Student: The target is a bacterial SnoaL-like domain-containing protein: MDAVIPVEKQFQAYNNHDLDAFVSCYSTDFMAYRMPNMSPSLQGKEALRTFYQNHRFNNKALRAELISRTLLGNKVFDHEMIYGIYDTPVNSIAVFEVENGLIKTAWFYFE

The starting design is a 66-residue minibinder: NRGGASEGDFNRLYPKEEVQAMIDELEAMFSDAFAEYDVSDELREQILKILRIAKRMLRRKIRKKP

Computed backbone of the complex, before any changes:
């Protein structure tokens, strides 16, 4: 199973603001963590859908620039700059864990 | 790829021990991965660079002592 596939698909969907395509890349029991907080910031695929619908894909200026992507095992490490949320870009690292062709877990680190 | 956090969560600070535990766990995950996979020198350096950046981001979340 190539872990890059759903991660690249969600990256393209993110930049197209395509909610259905974006959410389709994630497992039903998806969990997101905004590190160092170990209480999930998003719990479940439907929580992900609701968050992006209401707080991200309503923003026409939203886009992500991929700085680097590294694959190791079932994990994908994306270093990104995210534009359109604040006046300055957000420097971030996302670690995606892929199982059965879907993103099961993501850990986010924001500067 | 923002993880659902509110604006206030960006500014939240954490006890040093909690952040250090997360740094230790992150380092252990990378060490385990390097032991499991035959990683080229180039790939190893790419991953270590990401680790350094993530650790810097975590350390900025430490609540400073007065």
């Amino acid at each position: 199973m190539d872990a890059v596939i759903p991660v690249e698909k969600q990256f393209q969907a993110y930049n197209n603001h395509d909610l259905d395509a974006f959410v389709s890349c994630y497992s039903t029991d998806f969990m997101a963590y905004r590190m160092p907080n170990m209480s999930p910031s998003l719990q479940g695929k439907e929580a992900l859908r609701t968050f992006y619908q209401n707080h991200r894909f309503n923003n026409k200026a939203l886009r992500a620039e991929l700085i680097s992507r590294t694959l190791l095992g079932n994990k994908v490490f994306d270093h990104e700059m995210i534009y359109g949320i604040y006046d300055t870009p957000v420097n971030s690292i996302a670690v995606f864990e892929v199982e059965n062709g879907l993103i099961k877990t993501a850990w986010f680190y924001f500067e | 790829n923002r993880g659902g956090a509110s604006e206030g969560d960006f500014n939240r600070l954490y006890p040093k021990e909690e952040v250090q535990a997360m740094i230790d766990e992150l380092e252990a995950m990378f060490s385990d991965a390097f032991a499991e996979y035959d990683v080229s020198d180039e790939l190893r350096e790419q991953i270590l660079k990401i680790l350094r950046i993530a650790k810097r981001m975590l350390r900025r979340k430490i609540r400073k002592k007065p």

How does it sit?

Tutor: Its opening loop makes backbone hydrogen bonds to target R34, S41 and Y52, and its first helix rests against target Y86 and F110. Helices 2 and 3 cover a largely hydrophobic surface that includes target M35, P36, L72, F77, I93 and Y109. All structures and binding effects here are computed, so they are plausible estimates, not measurements. Each trial is compared with the parent, the best design so far.

Student: Is binding preserved, improved or reduced by L to V at position 58?

Tutor: Preserved, by prediction. In helix 3, valine touches target M35, P36 and Y109 just as leucine does, so a smaller hydrophobic side chain seems sufficient. A tie leaves the parent unchanged.

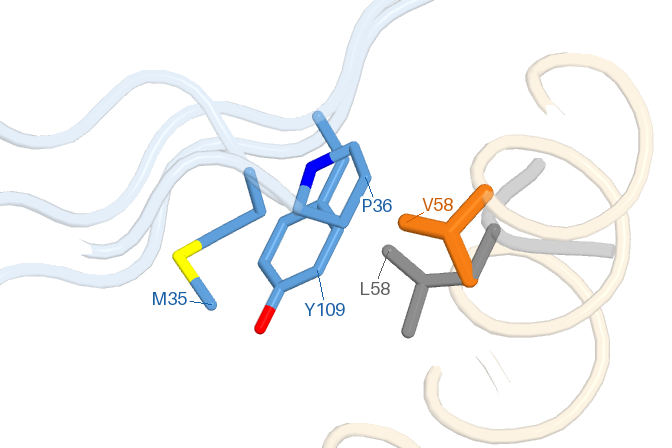
L to V at position 58, with the old side chain gray, the new one orange and target M35, P36 and Y109 blue. Throughout, dashed lines are the polar contacts of just the one model drawn; the description keeps to bonds found in a majority of the models.

Student: What is the consequence of A to W at position 5?

Tutor: Predicted binding is unaltered. This loop alanine touches target R34, and tryptophan also reaches target R56, I85 and Y86, but the wider contact brings no evident benefit.

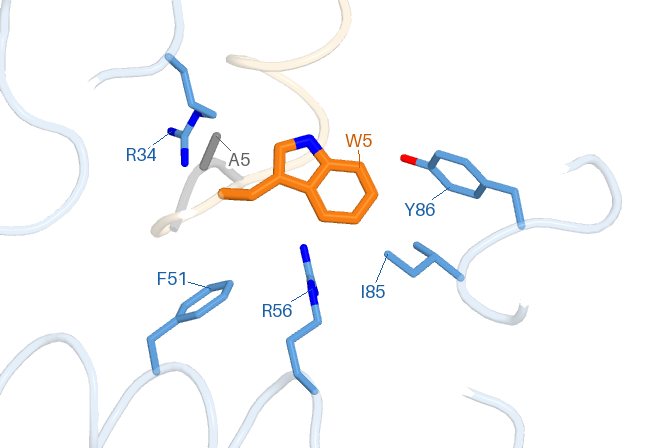
A to W at position 5, with target R34, R56, I85 and Y86.

Student: Would R to D at position 2 loosen the binder's grip?

Tutor: No, it is expected to tighten. Arginine offers only a backbone hydrogen bond to target Y52. Aspartate keeps that, adds hydrogen bonds to target Y14 and Y52, and forms a salt bridge with target R56. Binder N1 gains hydrogen bonds too. A short acidic side chain probably anchors the loop among these hydroxyls and the positive charge. This becomes the parent.

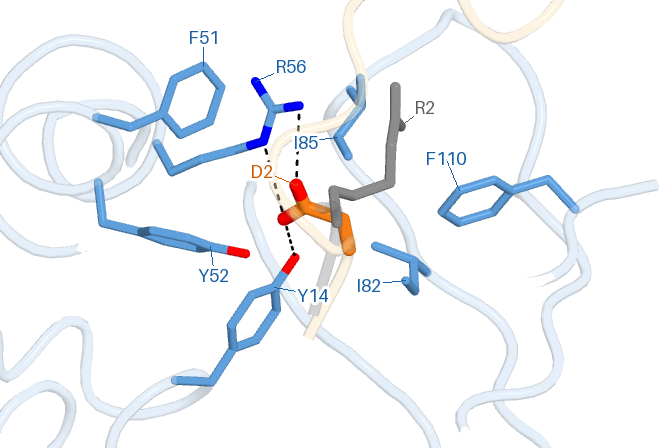
R to D at position 2, with target Y14, Y52, R56 and I85.

Student: Would G to W at position 3 bind better or worse than the parent?

Tutor: Worse, in the model. Tryptophan lies against target S41, L42 and F51, but glycine's backbone bonds to target S41 and Y52 give way to one with R34, and binder N1 loses its bonds to target Y26 and Y52. The bulk probably displaces the loop.

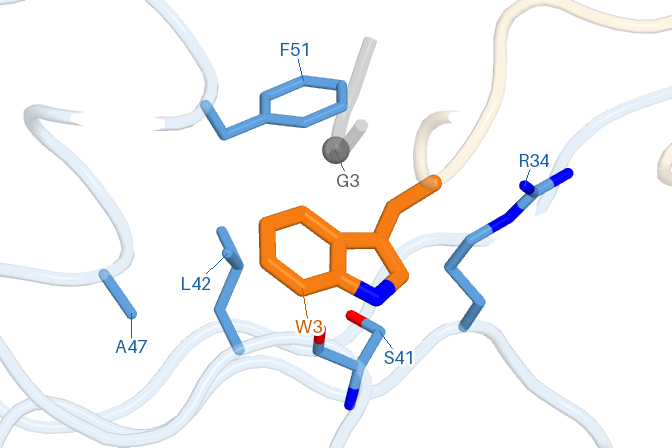
G to W at position 3, with the old binder overlaid on the new pose beside target R34, S41, L42 and F51.

Student: Gain, loss or no change from F to Y at position 10?

Tutor: No predicted change. Phenylalanine in helix 1 meets target Y86, V90 and F110, whereas tyrosine finds no lasting contact. The contacts don't explain why this costs nothing.

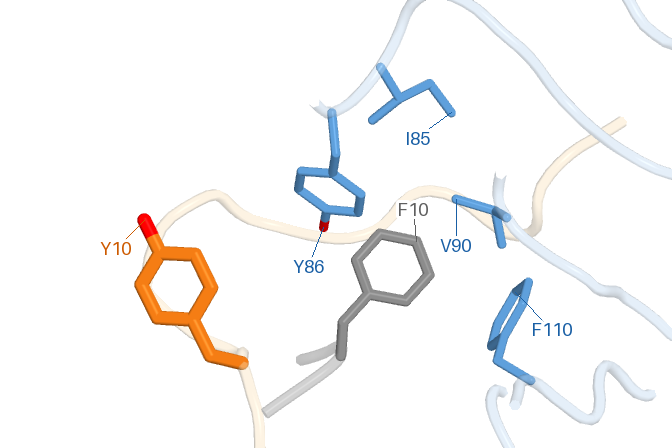
F to Y at position 10, with target Y86, V90 and F110.

Student: Will the target be bound less tightly after D to W at position 9?

Tutor: No, about as tightly, as modelled. Helix 1 loses a salt bridge to target R34, but tryptophan leans on both that arginine and target F110, which may compensate.

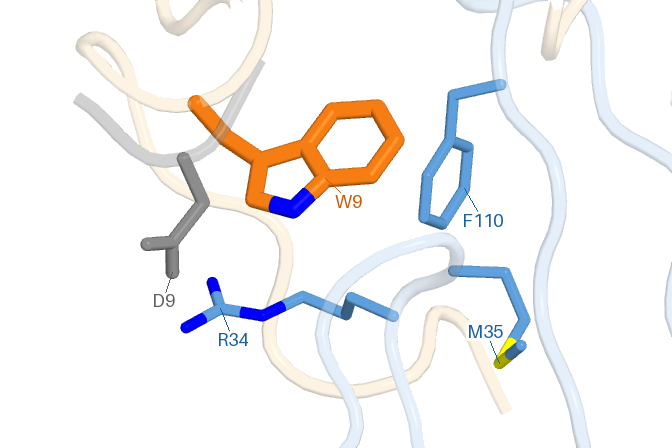
D to W at position 9, with target R34, M35 and F110.

Student: Does N to E at position 1 preserve, improve or reduce binding?

Tutor: It is predicted to preserve it. The asparagine side chain hydrogen-bonds to target Q10, Y26 and Y52. Glutamate instead bonds to Q10 through the backbone and touches more of the pocket, including target F30, L48 and F96, apparently an even trade.

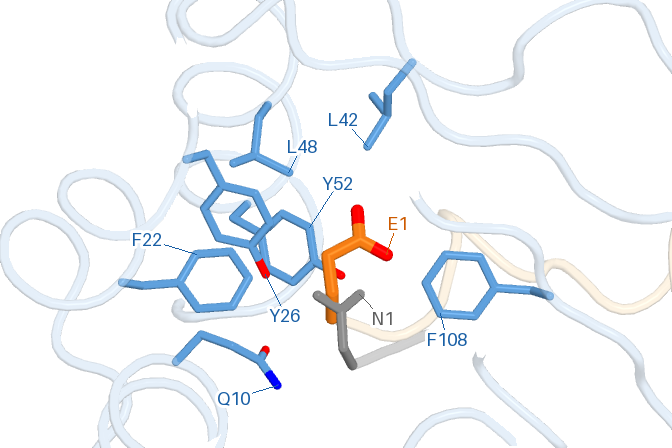
N to E at position 1, with target Q10, Y26, L48 and Y52.

Student: How would you sum up L to R at position 58?

Tutor: Greatly reduced binding is predicted. Leucine nestles against target M35, P36 and Y109, while arginine settles nowhere on the target. This hydrophobic patch probably cannot accommodate a long, charged side chain.

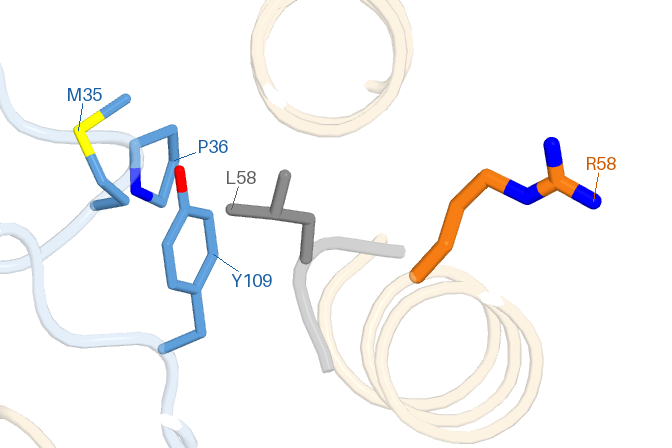
L to R at position 58, with target M35, P36 and Y109.

Student: Would the binder lose grip with Y to I at position 37?

Tutor: No, its modelled grip stays about the same. In the loop between helices 2 and 3, isoleucine keeps tyrosine's contact with target L72 and drops the one with G73, which seems dispensable.

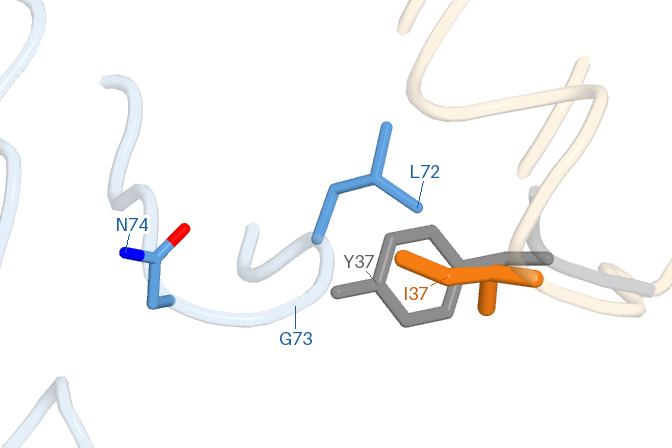
Y to I at position 37, with target L72, G73 and N74.

Student: Is N to W at position 1 better or worse than the parent?

Tutor: Worse, by prediction. Tryptophan touches much more of the aromatic pocket and still bonds to target Y26, but asparagine's bonds to target Q10 and Y52 disappear. Binder D2 also loses its hydrogen bonds to target Y14 and Y52, suggesting that the large ring disturbs its neighbour.

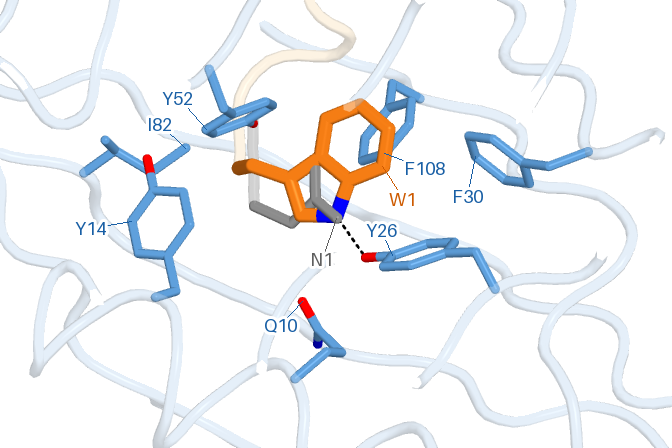
N to W at position 1, with target Q10, Y14, Y26 and Y52.

Student: Is M to F at position 22 a gain, a loss or no change?

Tutor: A computed loss. Methionine in helix 2 spans target M35, P36 and M38, and phenylalanine keeps only M35. Binder L26 and M29 also lose touch with target Y109 and K75. A rigid ring may fit less well than a flexible chain.

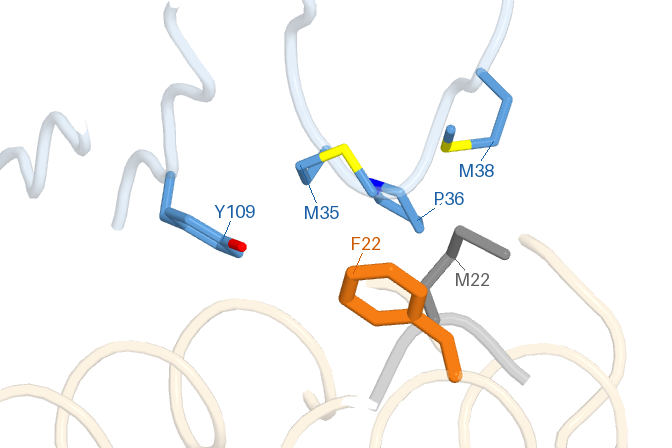
M to F at position 22, with target M35, P36, M38 and Y109.

Student: Is the target held less tightly after M to F at position 57?

Tutor: No, more tightly, the model suggests. From helix 3, both side chains touch target N91, S92, I93, Y109, F110 and E111, but the flat ring may fit these strands more snugly. Binder K61 also gains a hydrogen bond to the backbone of target F110. This replacement joins D2 in the parent.

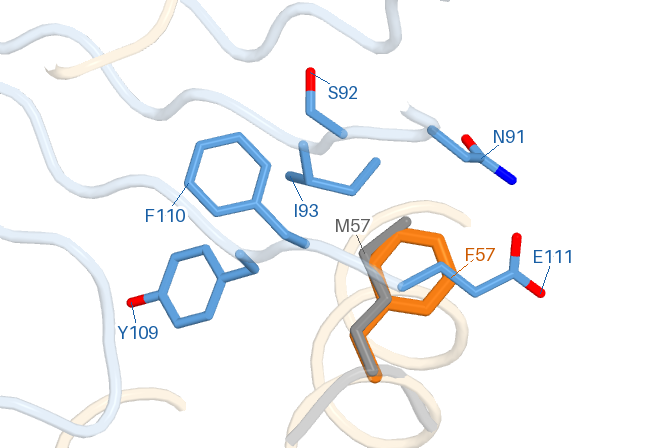
M to F at position 57, with target N91, I93, Y109 and F110.

Student: Is binding preserved, improved or reduced following I to L at position 50?

Tutor: Preserved, as computed. This helix 3 position keeps its contact with target F77 and loses the one with I93, at no apparent cost.

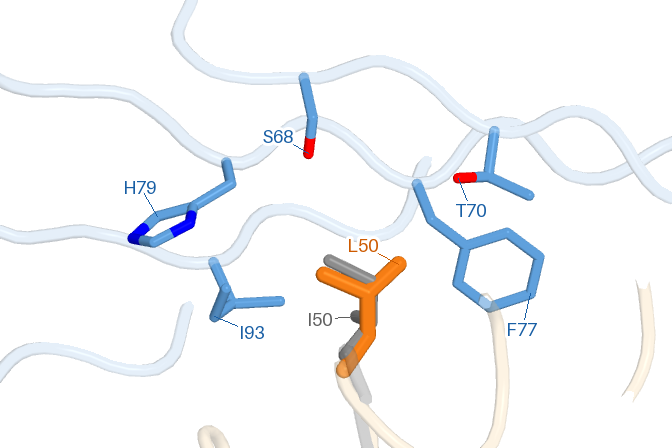
I to L at position 50, with target F77 and I93.

Student: What does Y to F at position 14 do to binding?

Tutor: It leaves predicted binding unaltered. The binder's loop tyrosine rests on target P36, and phenylalanine touches both P36 and N37, so the hydroxyl seems unnecessary.

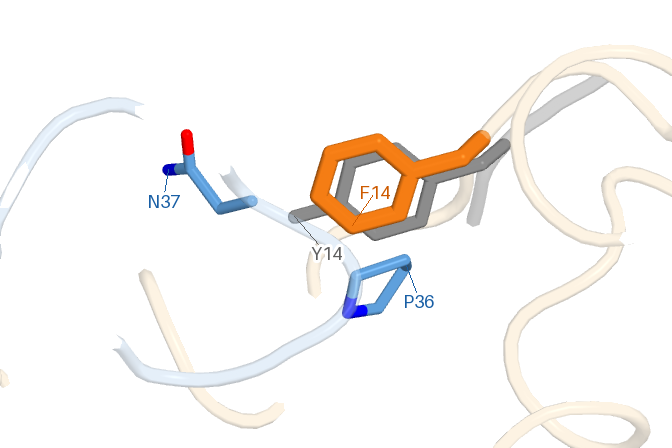
Y to F at position 14, with target P36 and N37.

Student: Would I to L at position 47 weaken the grip?

Tutor: No, the predicted grip tightens. Isoleucine in helix 3 contacts target T70 and L72, and leucine also reaches F77. Moving the branch point outward probably suits this surface better. The parent takes on this replacement.

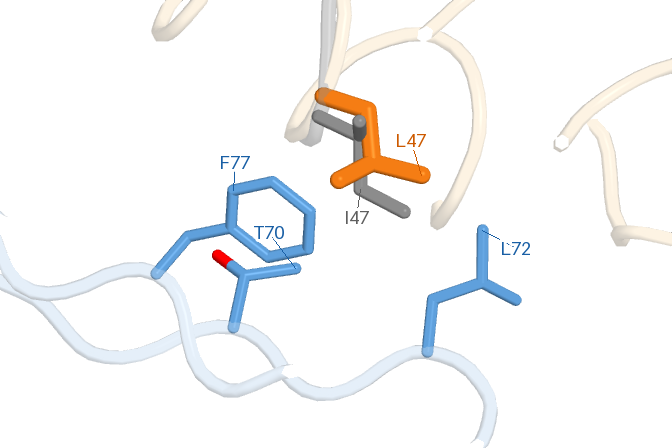
I to L at position 47, with target T70, L72 and F77.

Student: Would L to Q at position 58 bind better or worse than that parent?

Tutor: Neither, it is expected to bind about the same. Glutamine loses target P36 but still touches M35 and Y109, and hydrogen-bonds to the M35 backbone. Being neutral and finding a partner may let it fit where arginine does not.

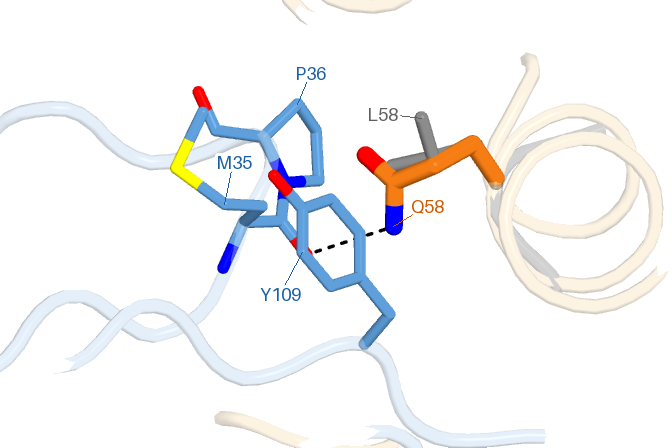
L to Q at position 58, with target M35, P36 and Y109.

Student: Gain, loss or no change from D to E at position 9?

Tutor: No change in the prediction. Glutamate only grazes target R34, losing the salt bridge, while binder F10 picks up contact with that arginine. As in the tryptophan trial here, the bridge appears optional.

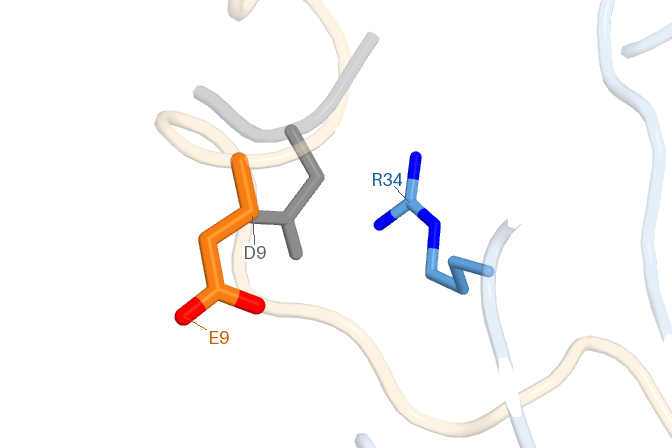
D to E at position 9, with target R34.

Student: Will binding be less tight after V to F at position 39?

Tutor: Yes, less tight, as modelled. Both residues touch target L72 from the loop before helix 3, so the contacts don't account for the drop.

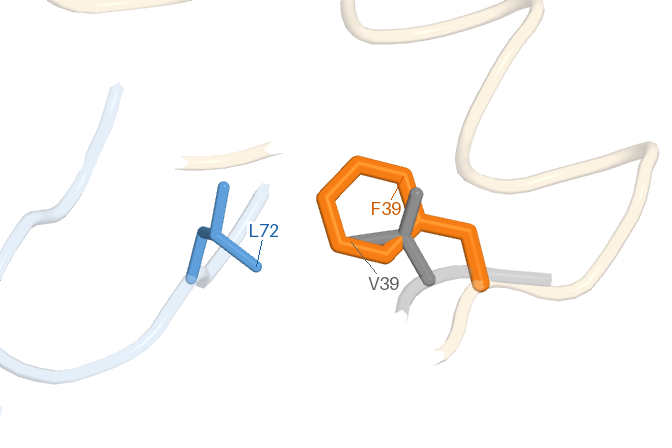
V to F at position 39, with target L72.

Student: Does K to L at position 61 preserve, improve or reduce binding?

Tutor: It reduces predicted binding. Lysine in helix 3 lies along target P36 and bonds to the backbone of target F110. Leucine's side chain cannot make that bond and only brushes target M35 and P36, which probably contributes. Binder E7, D9 and V19 also lose packing contacts.

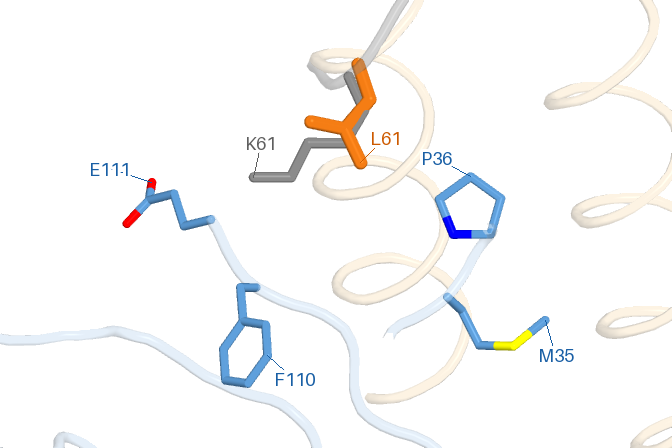
K to L at position 61, with target M35, P36 and F110.

Student: Which design comes out best overall?

Tutor: The one combining R to D at position 2, M to F at position 57 and I to L at position 47. It is predicted to bind far better than the start, with a confidently modelled interface.

Its sequence is: NDGGASEGDFNRLYPKEEVQAMIDELEAMFSDAFAEYDVSDELREQLLKILRIAKRFLRRKIRKKP

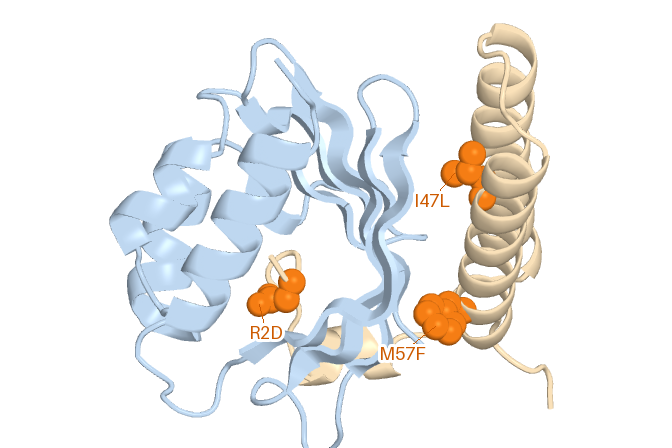
The final complex, with the target pale blue, the binder pale orange and the side chains that differ from the start as orange spheres.

Student: So what does this target want from a binder?

Tutor: The predictions favor a polar anchor in the opening loop and close hydrophobic packing along the helices. In the loop, that means aspartate at position 2 facing target Y14, Y52 and R56, flanked by asparagine or glutamate at 1 and glycine at 3. On the helices, they favor leucine at 47 against target T70, L72 and F77, phenylalanine at 57 over target I93 and Y109, flexible methionine at 22, and lysine at 61 reaching the target backbone. Position 58 accepts uncharged leucine, valine or glutamine, and positions 5, 9, 10, 14, 37 and 50 tolerate the replacements tried.

The predictions argue most strongly against arginine at 58, and also against tryptophan at 1 or 3, phenylalanine at 22 or 39, and leucine at 61. Touching more of the target is not enough, especially when it costs the loop its hydrogen bonds.